Q: The target is a DUF7273 domain-containing protein from Caudoviricetes: MYSHHLIADQSDHDLRDDMARELMTVNELLKDEGRTMSALQARQAAQAVITGEISLDRGNEILCALENRLGG

The starting nanobody, numbered sequentially along its chain, is: EVQLLESGGGEVQPGGSLRLSCAASGFTFSRYAMSWYRQAPGKQREWVSTILISGSTLYAESVKGRFTISRDNAKNTLYLQMSSLRAEDTAVYYCATLLYSGDDDGSKPTTYWGQGTLVTVKP

In silico complex, binder last:
């Protein structure tokens, strides 16, 4: 039952890859602004999204929060 | 003063289409990522779609290929075009954004929600 949750279908993998890619884009931008702690959060979230450690809902919250921090 | 106001909900037959709108005010709309969420009766609210500041879009698996998120920064309006609607899409739909109340120093943002618009897809 629980192992079934860990094996996502191909489209779920594609969506997780897309979100992780966006988080890594935000990571690079935060590093460029000198926001090292926020950049680390983006990288950690990208890895957690890819592995399924966090849900897409939680990944989206982190992505939006970190993107909204840019320039501020 | 932050306000998000959803509209466009209603009753529709399976396979139908609706376009939701979210009018935003009280913040600089173009500087913030915007999301749609939905909540069916008796269920937890779930993420549907996000449009980023860059213009990139993300969709939950359950709506990919059927829903399209977009925004018009000149009108401070977020949209969700829904197509091929199914009974399981019945929910109250909310637009949302995350705003910081202060400078960036580890503080957490506040999520602002609209009041929602009901979409009912007849069985």
């Amino acid at each position: 039952m629980y192992s079934h949750h860990l094996i996502a279908d191909q489209s779920d993998h594609d969506l997780r890859d897309d979100m992780a890619r966006e988080l890594m884009t935000v990571n690079e931008l935060l590093k460029d602004e000198g926001r090292t702690m926020s950049a680390l959060q983006a990288r950690q979230a990208a890895q957690a999204v890819i592995t399924g450690e966090i849900s897409l809902d939680r990944g989206n919250e982190i992505l939006c929060a970190l993107e909204n921090r840019l320039g501020g | 003063e932050v306000q998000l106001l959803e509209s466009g909900g209603g009753e529709v037959q399976p396979g139908g289409s609706l376009r939701l709108s979210c009018a935003a005010s009280g913040f600089t709309f173009s500087r913030y990522a915007m999301s749609w969420y939905r909540q069916a009766p008796g269920k937890q609210r779930e993420w549907v779609s996000t449009i980023l500041i860059s213009g990139s879009t993300l969709y939950a698996e359950s709506v990919k290929g059927r829903f399209t998120i977009s925004r018009d920064n000149a009108k401070n309006t977020l949209y969700l075009q829904m197509s091929s609607l199914r009974a399981e899409d019945t929910a109250v739909y909310y637009c949302a954004t995350l705003l910081y109340s202060g400078d960036d120093d580890g503080s957490k943002p506040t999520t602002y929600w609209g009041q929602g618009t009901l979409v009912t897809v007849k069985p």

A: All structures and outcomes here are computed by comparing predicted complexes, and none is measured.

Q: What does the first trial, Y32N+Y100D, do to the nanobody?

A: It scores above the starting design and becomes the incumbent. Binder Y32 rests against target N68, and N32 turns that contact into a hydrogen bond. Binder Y100 lies against target A65 and R69, whereas D100 forms a salt bridge with R69. Both new side chains suit their polar partners, but their contributions can't be separated.

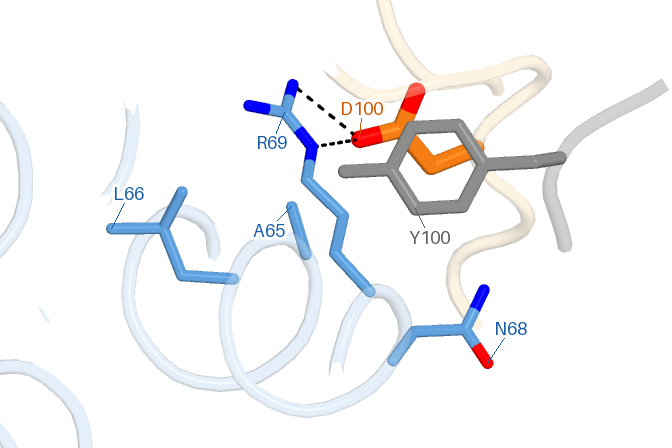
Y100D is shown near target A65, L66, N68 and R69, with the old side chain gray, the new one orange and the target's residues blue. These views use one predicted model apiece and draw its polar contacts as dashes; the text follows the consensus of the predictions, so the two can differ.

Q: How does L52F+S54W fare?

A: It scores far below the incumbent. Binder L52 fits against target E22, L63 and E67, and the S54 backbone hydrogen-bonds to that same E67. The variant has no reliable modelled arrangement, so crowding by the two aromatic rings is only a guess.

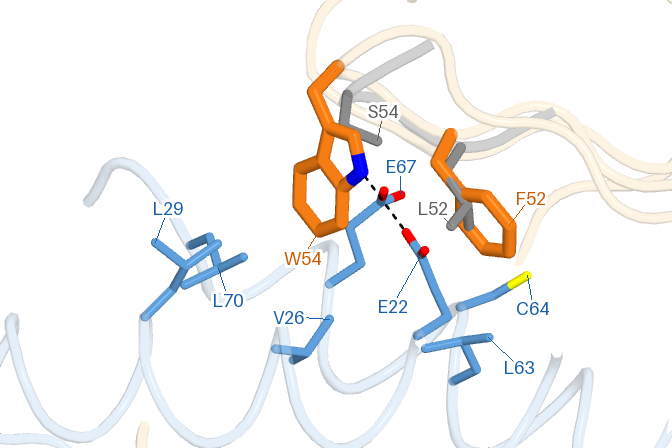
L52F+S54W is shown with target E22, V26, L29, L63, C64, E67 and L70.

Q: What about N32F+G102T?

A: This pair is predicted to weaken binding. Binder F32 still touches target N68 but cannot make the hydrogen bond that N32 offers. Binder position 102 has no lasting contact before or after, which makes the lost bond the likelier cause.

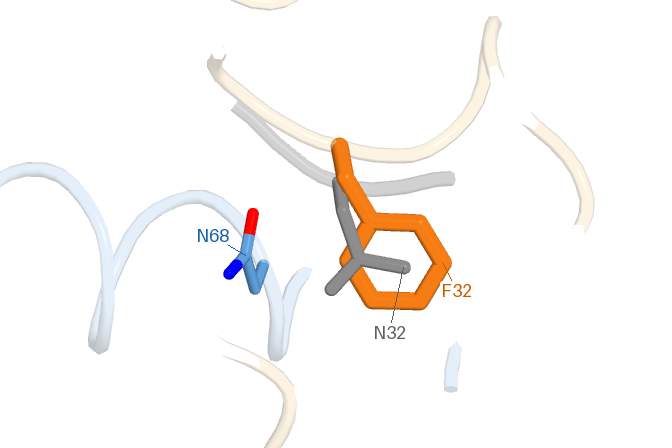
N32F is shown beside target N68.

Q: And R31L on its own?

A: The variant is predicted to bind much worse. Binder R31 only grazes target N68, L70, G71 and G72, and L31 grazes just N68, while binder K64 gains a contact with target L15. These small changes don't explain so large a drop, though a long, positive side chain may suit the end of the target chain.

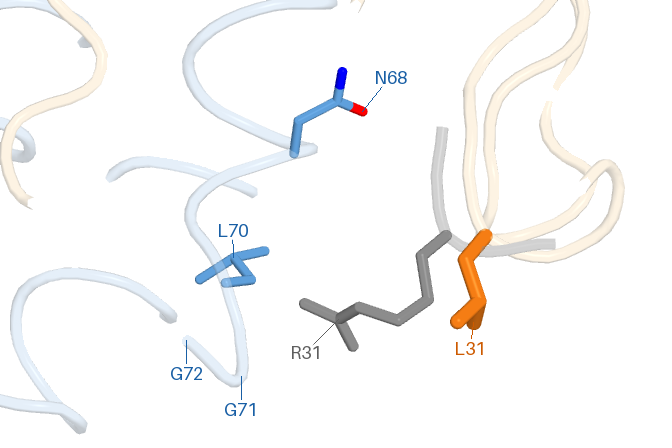
R31L is shown with target N68, L70, G71 and G72.

Q: What happens with L98F?

A: It is predicted to strengthen binding and is carried forward. Binder L98 sits against target E61 and A65, whereas F98 meets target E61 and C64 and hydrogen-bonds through its backbone to N68. Further along CDR3, the G102 backbone gains a hydrogen bond to target R35, and D104 gains one to target S38. The broader ring may seat the whole loop better.

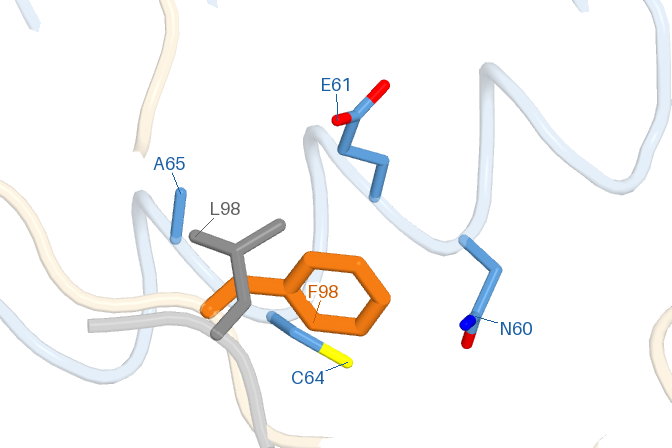
L98F is shown with target N60, E61, C64 and A65.

Q: How does R31K+S54G compare?

A: It scores below the incumbent, in which binder R31 now hydrogen-bonds to the backbone of target L70. K31 merely brushes target N68, and G54 loses the backbone hydrogen bond that S54 makes to target E67. Binder E61 also ends up near target D12, a like charge. Any of these could contribute.

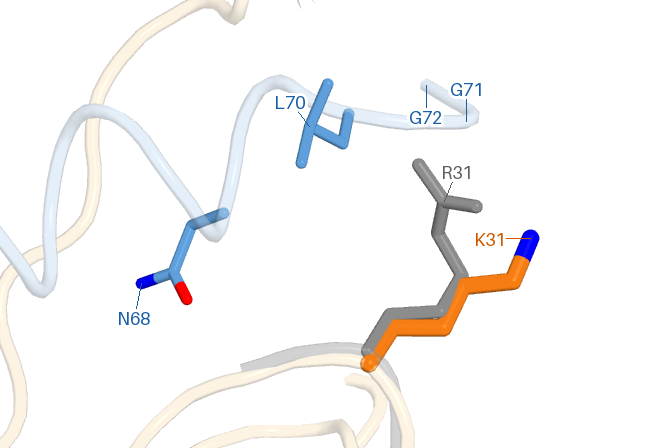
R31K is shown with target N68, L70, G71 and G72.

Q: What does T111I do?

A: It scores about level with the incumbent and is not kept. Neither threonine nor isoleucine holds a stable contact with the target from this CDR3 position, which fits the lack of effect.

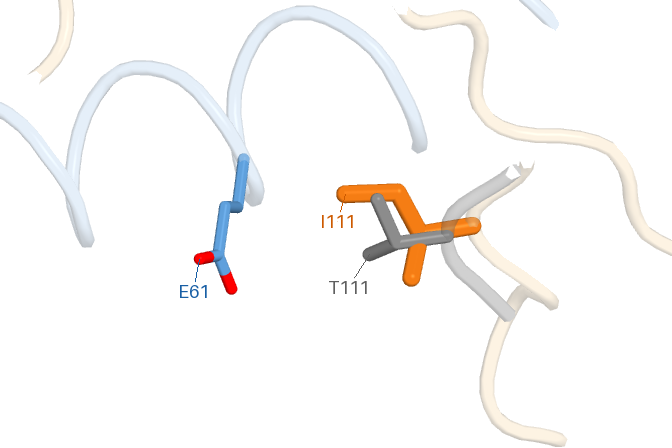
T111I is shown with target E61.

Q: And the trial with T50L+D103Y?

A: That design is predicted to bind worse. Binder T50 hydrogen-bonds to target N60, while L50 presses against N60 and L63 with no hydroxyl to offer. Binder position 103 only skims target R69 in either form, so the missing hydrogen bond is the more plausible cause.

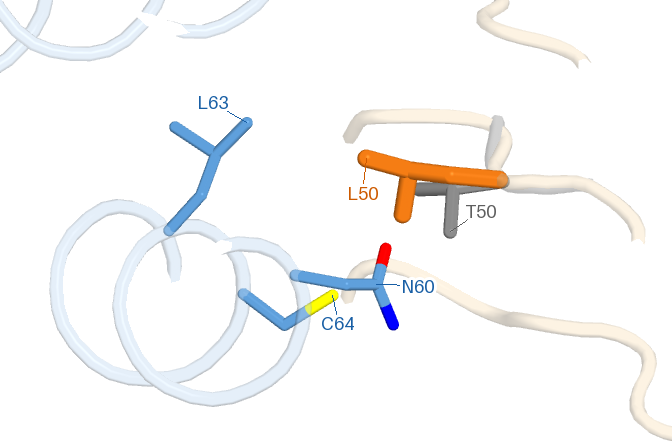
T50L is shown with target N60, L63 and C64.

Q: What comes of T50Q+G106Y?

A: Binding is predicted to weaken sharply. In the incumbent, T50 bonds to target N60, and G106 lightly touches target M37 and Q41. The variant cannot be placed on the target with confidence. Glutamine may be too long for its spot, or tyrosine may disturb a loop that relies on glycine's flexibility.

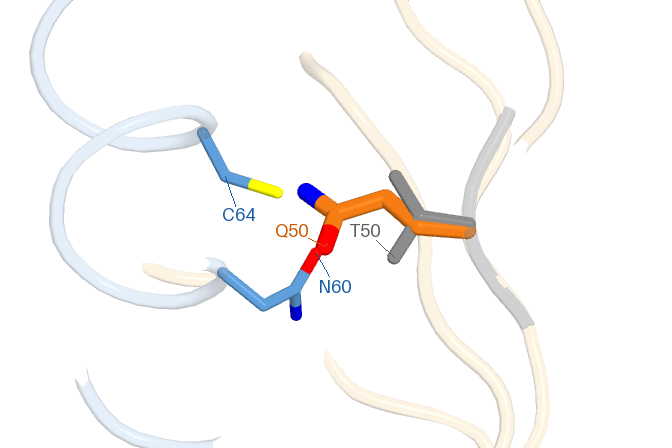
T50Q is shown with target N60 and C64, the variant laid onto the earlier design's pose.

Q: How about L52K?

A: It scores far below the incumbent. Binder L52 nestles among target E22, L63 and E67, and although two glutamates might seem to invite a lysine, the variant yields no trustworthy complex. Leucine probably supplies a nonpolar fit against L63 and the glutamates' carbon stems. The earlier trial containing L52F hints that shape matters too.

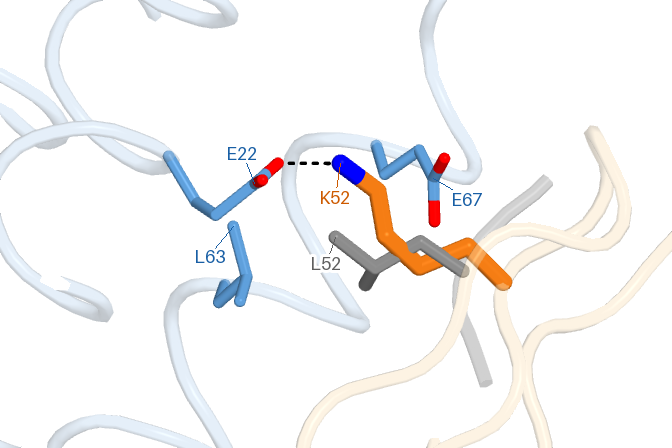
L52K is shown with target E22, L63 and E67.

Q: What is the outcome for I53R+L58F?

A: The pair is predicted to bind better, and both mutations join the incumbent. Binder R53 keeps isoleucine's contact and backbone hydrogen bond with target E67, then reaches on to touch L70 and bond to the backbones of L70 and G71. Binder L58 covers only target D18 and M19, while F58 also spans L15, E22 and L63. Each larger side chain engages more of the target, so either or both may account for the gain.

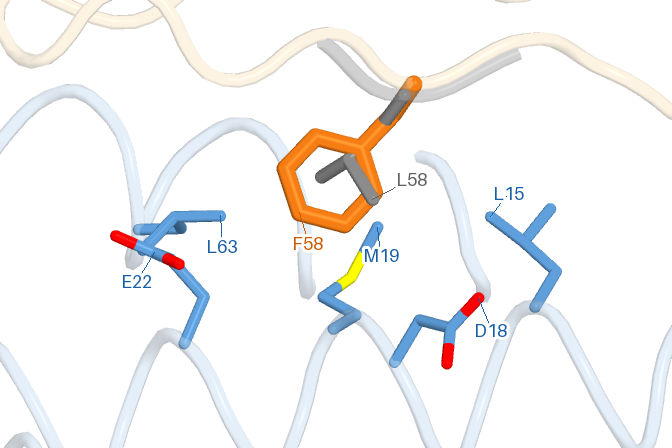
L58F is shown with target L15, D18, M19, E22 and L63.

Q: Where does T97Q land?

A: It scores below the incumbent. Binder position 97 hardly reaches target N68 either way. Elsewhere, binder W47 loses hydrogen bonds to target D57 and N60, and binder D104 loses contact with target R35, although binder S56 gains a bond to target E22. The longer side chain may act indirectly by shifting how the nanobody sits.

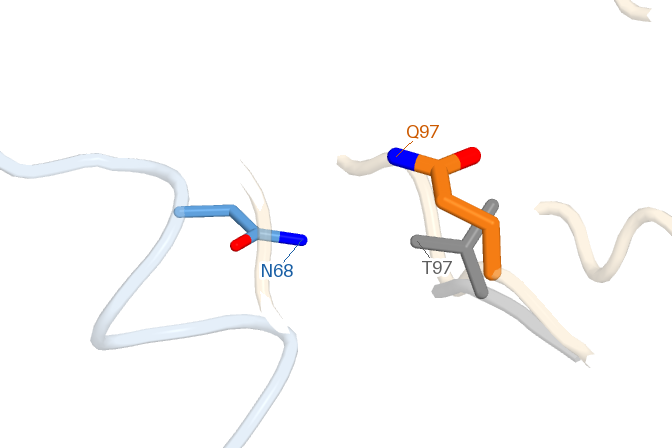
T97Q is shown beside target N68.

Q: What follows from F58H?

A: It is predicted to weaken binding greatly. Binder F58 spreads over target L15, D18, M19, E22 and L63, but H58 retains only E22. Nearby, binder W47 moves from target L15 to M19, binder E61 meets L15, and binder S56 bonds to target E22. A smaller, more polar ring apparently covers this partly hydrophobic patch poorly.

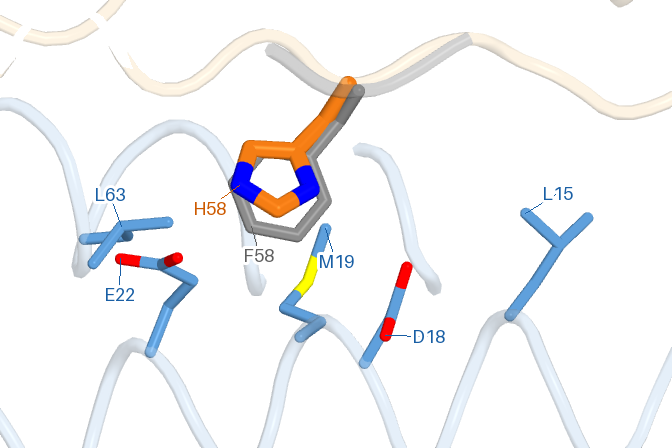
F58H is shown with target L15, D18, M19, E22 and L63.

Q: And S35L+D104F?

A: This variant is predicted to bind worse. Binder L35 touches target C64 in place of serine's hydrogen bond to N60. Binder F104 leans on target M37 and R69, giving up aspartate's bonds to the S38 side chain and the backbones of T36, M37 and S38. Binder Y37 and W47 also lose their holds on target N60 and D57, respectively. New backbone contacts for binder R53 and a salt bridge from binder K108 to target E61 seem insufficient to repay these losses.

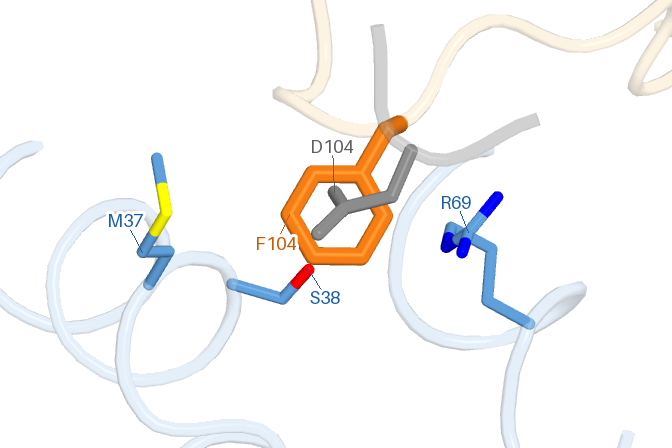
D104F is shown with target M37, S38 and R69, the old binder laid onto the new pose.

Q: How does R31K+T50S do?

A: Predicted binding is essentially unchanged, so the incumbent stays. Binder S50 preserves the hydrogen bond to target N60, suggesting that a small hydroxyl side chain is enough there. Binder K31 loses arginine's bond to the target backbone, here at G71, and only grazes N68. Given the R31L result, charge or polarity may matter more than that particular bond.

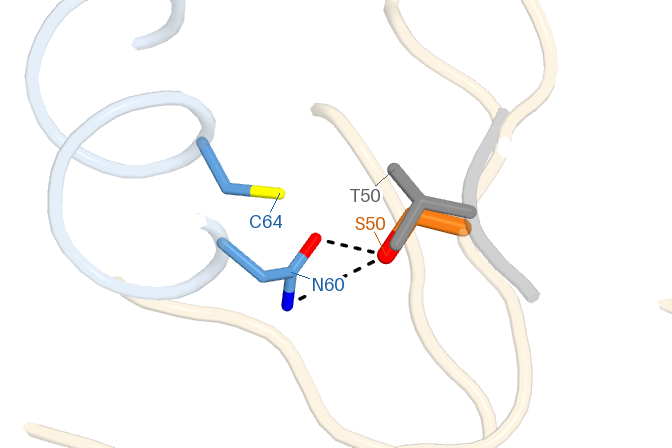
T50S is shown with target N60 and C64.

Q: What about S35G+S56G?

A: It scores far below the incumbent. Binder S35 loses its hydrogen bond to target N60, and S56 its faint touch on target E22, with neither glycine making a lasting contact. The backbone bond from binder W47 to target D57 goes too. Lost bonds and added flexibility may both play a part.

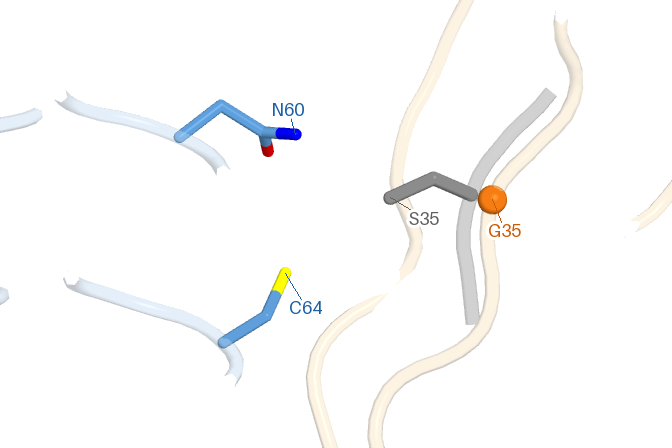
S35G is shown with target N60 and C64.

Q: What does S56R bring?

A: It is predicted to strengthen binding and enters the incumbent. Binder S56 scarcely reaches target E22, whereas R56 forms salt bridges with both D18 and E22. These acids lie about a helical turn apart, and arginine's length and positive charge appear well suited to bridging them.

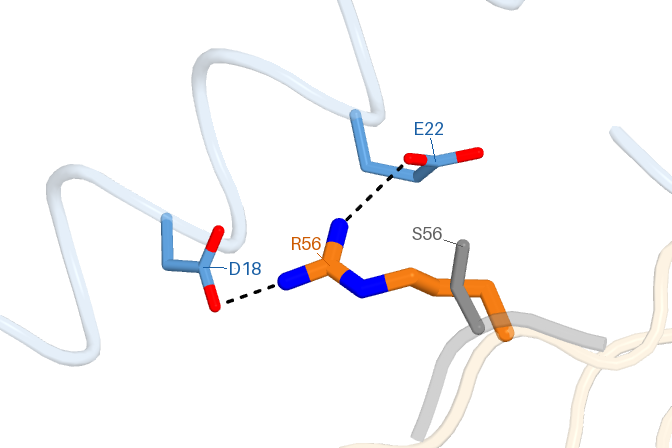
S56R is shown with target D18 and E22.

Q: And F29V+K108P?

A: The pair scores about the same as the incumbent and is not adopted. Neither binder position engages the target consistently, before or after. The hydrogen bond from binder N32 to target N68 disappears without an evident cost, so it may be dispensable in this setting.

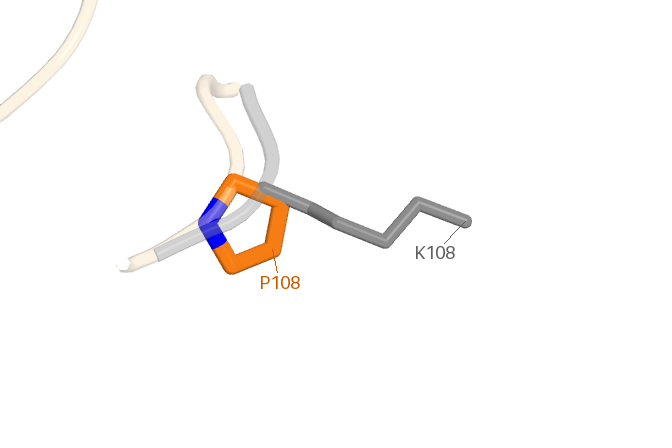
K108P is shown with no target residue close enough to be drawn.

Q: Which design comes out best overall?

A: The one carrying Y32N+I53R+S56R+L58F+L98F+Y100D, which scores far above the starting nanobody: EVQLLESGGGEVQPGGSLRLSCAASGFTFSRNAMSWYRQAPGKQREWVSTILRSGRTFYAESVKGRFTISRDNAKNTLYLQMSSLRAEDTAVYYCATFLDSGDDDGSKPTTYWGQGTLVTVKP

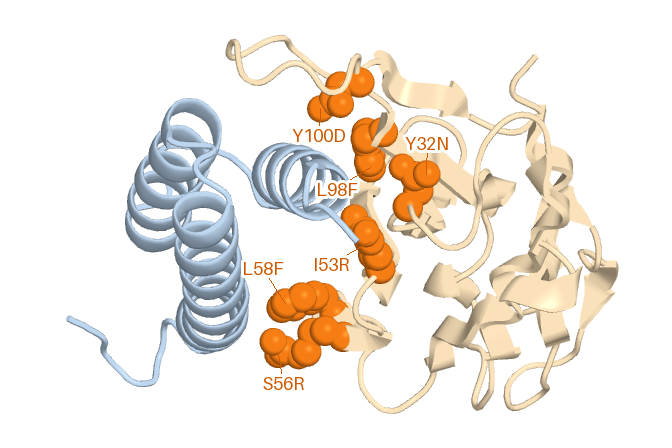
The whole final complex is shown with the target pale blue, the binder pale orange and the side chains that differ from the start as orange spheres.

Q: What does this target want from a binder?

A: The predictions favor well-fitted nonpolar side chains at binder positions 52, 58 and 98: leucine against target E22, L63 and E67, phenylalanine over the patch around target L15 and M19, and phenylalanine against target E61 and C64. They also favor small hydroxyl side chains at binder 35 and 50, which join Y37 in bonding to target N60, with binder W47 alongside.

Around this core, the favored charges complement the target: binder R56 for target D18 and E22, and binder D100 for target R69. Binder D104 bonds to the target backbone from T36 to S38, binder R53 reaches the backbone near target L70, and binder N32 pairs with target N68. A positive residue appears preferable at binder 31.

The predictions argue against leucine at binder 31, lysine at 52, histidine at 58 and glutamine at 97. Less certainly, because the mutations come in pairs, they disfavor larger side chains at 50, aromatics at 32, 52, 54 and 104, and replacing the serine at 35.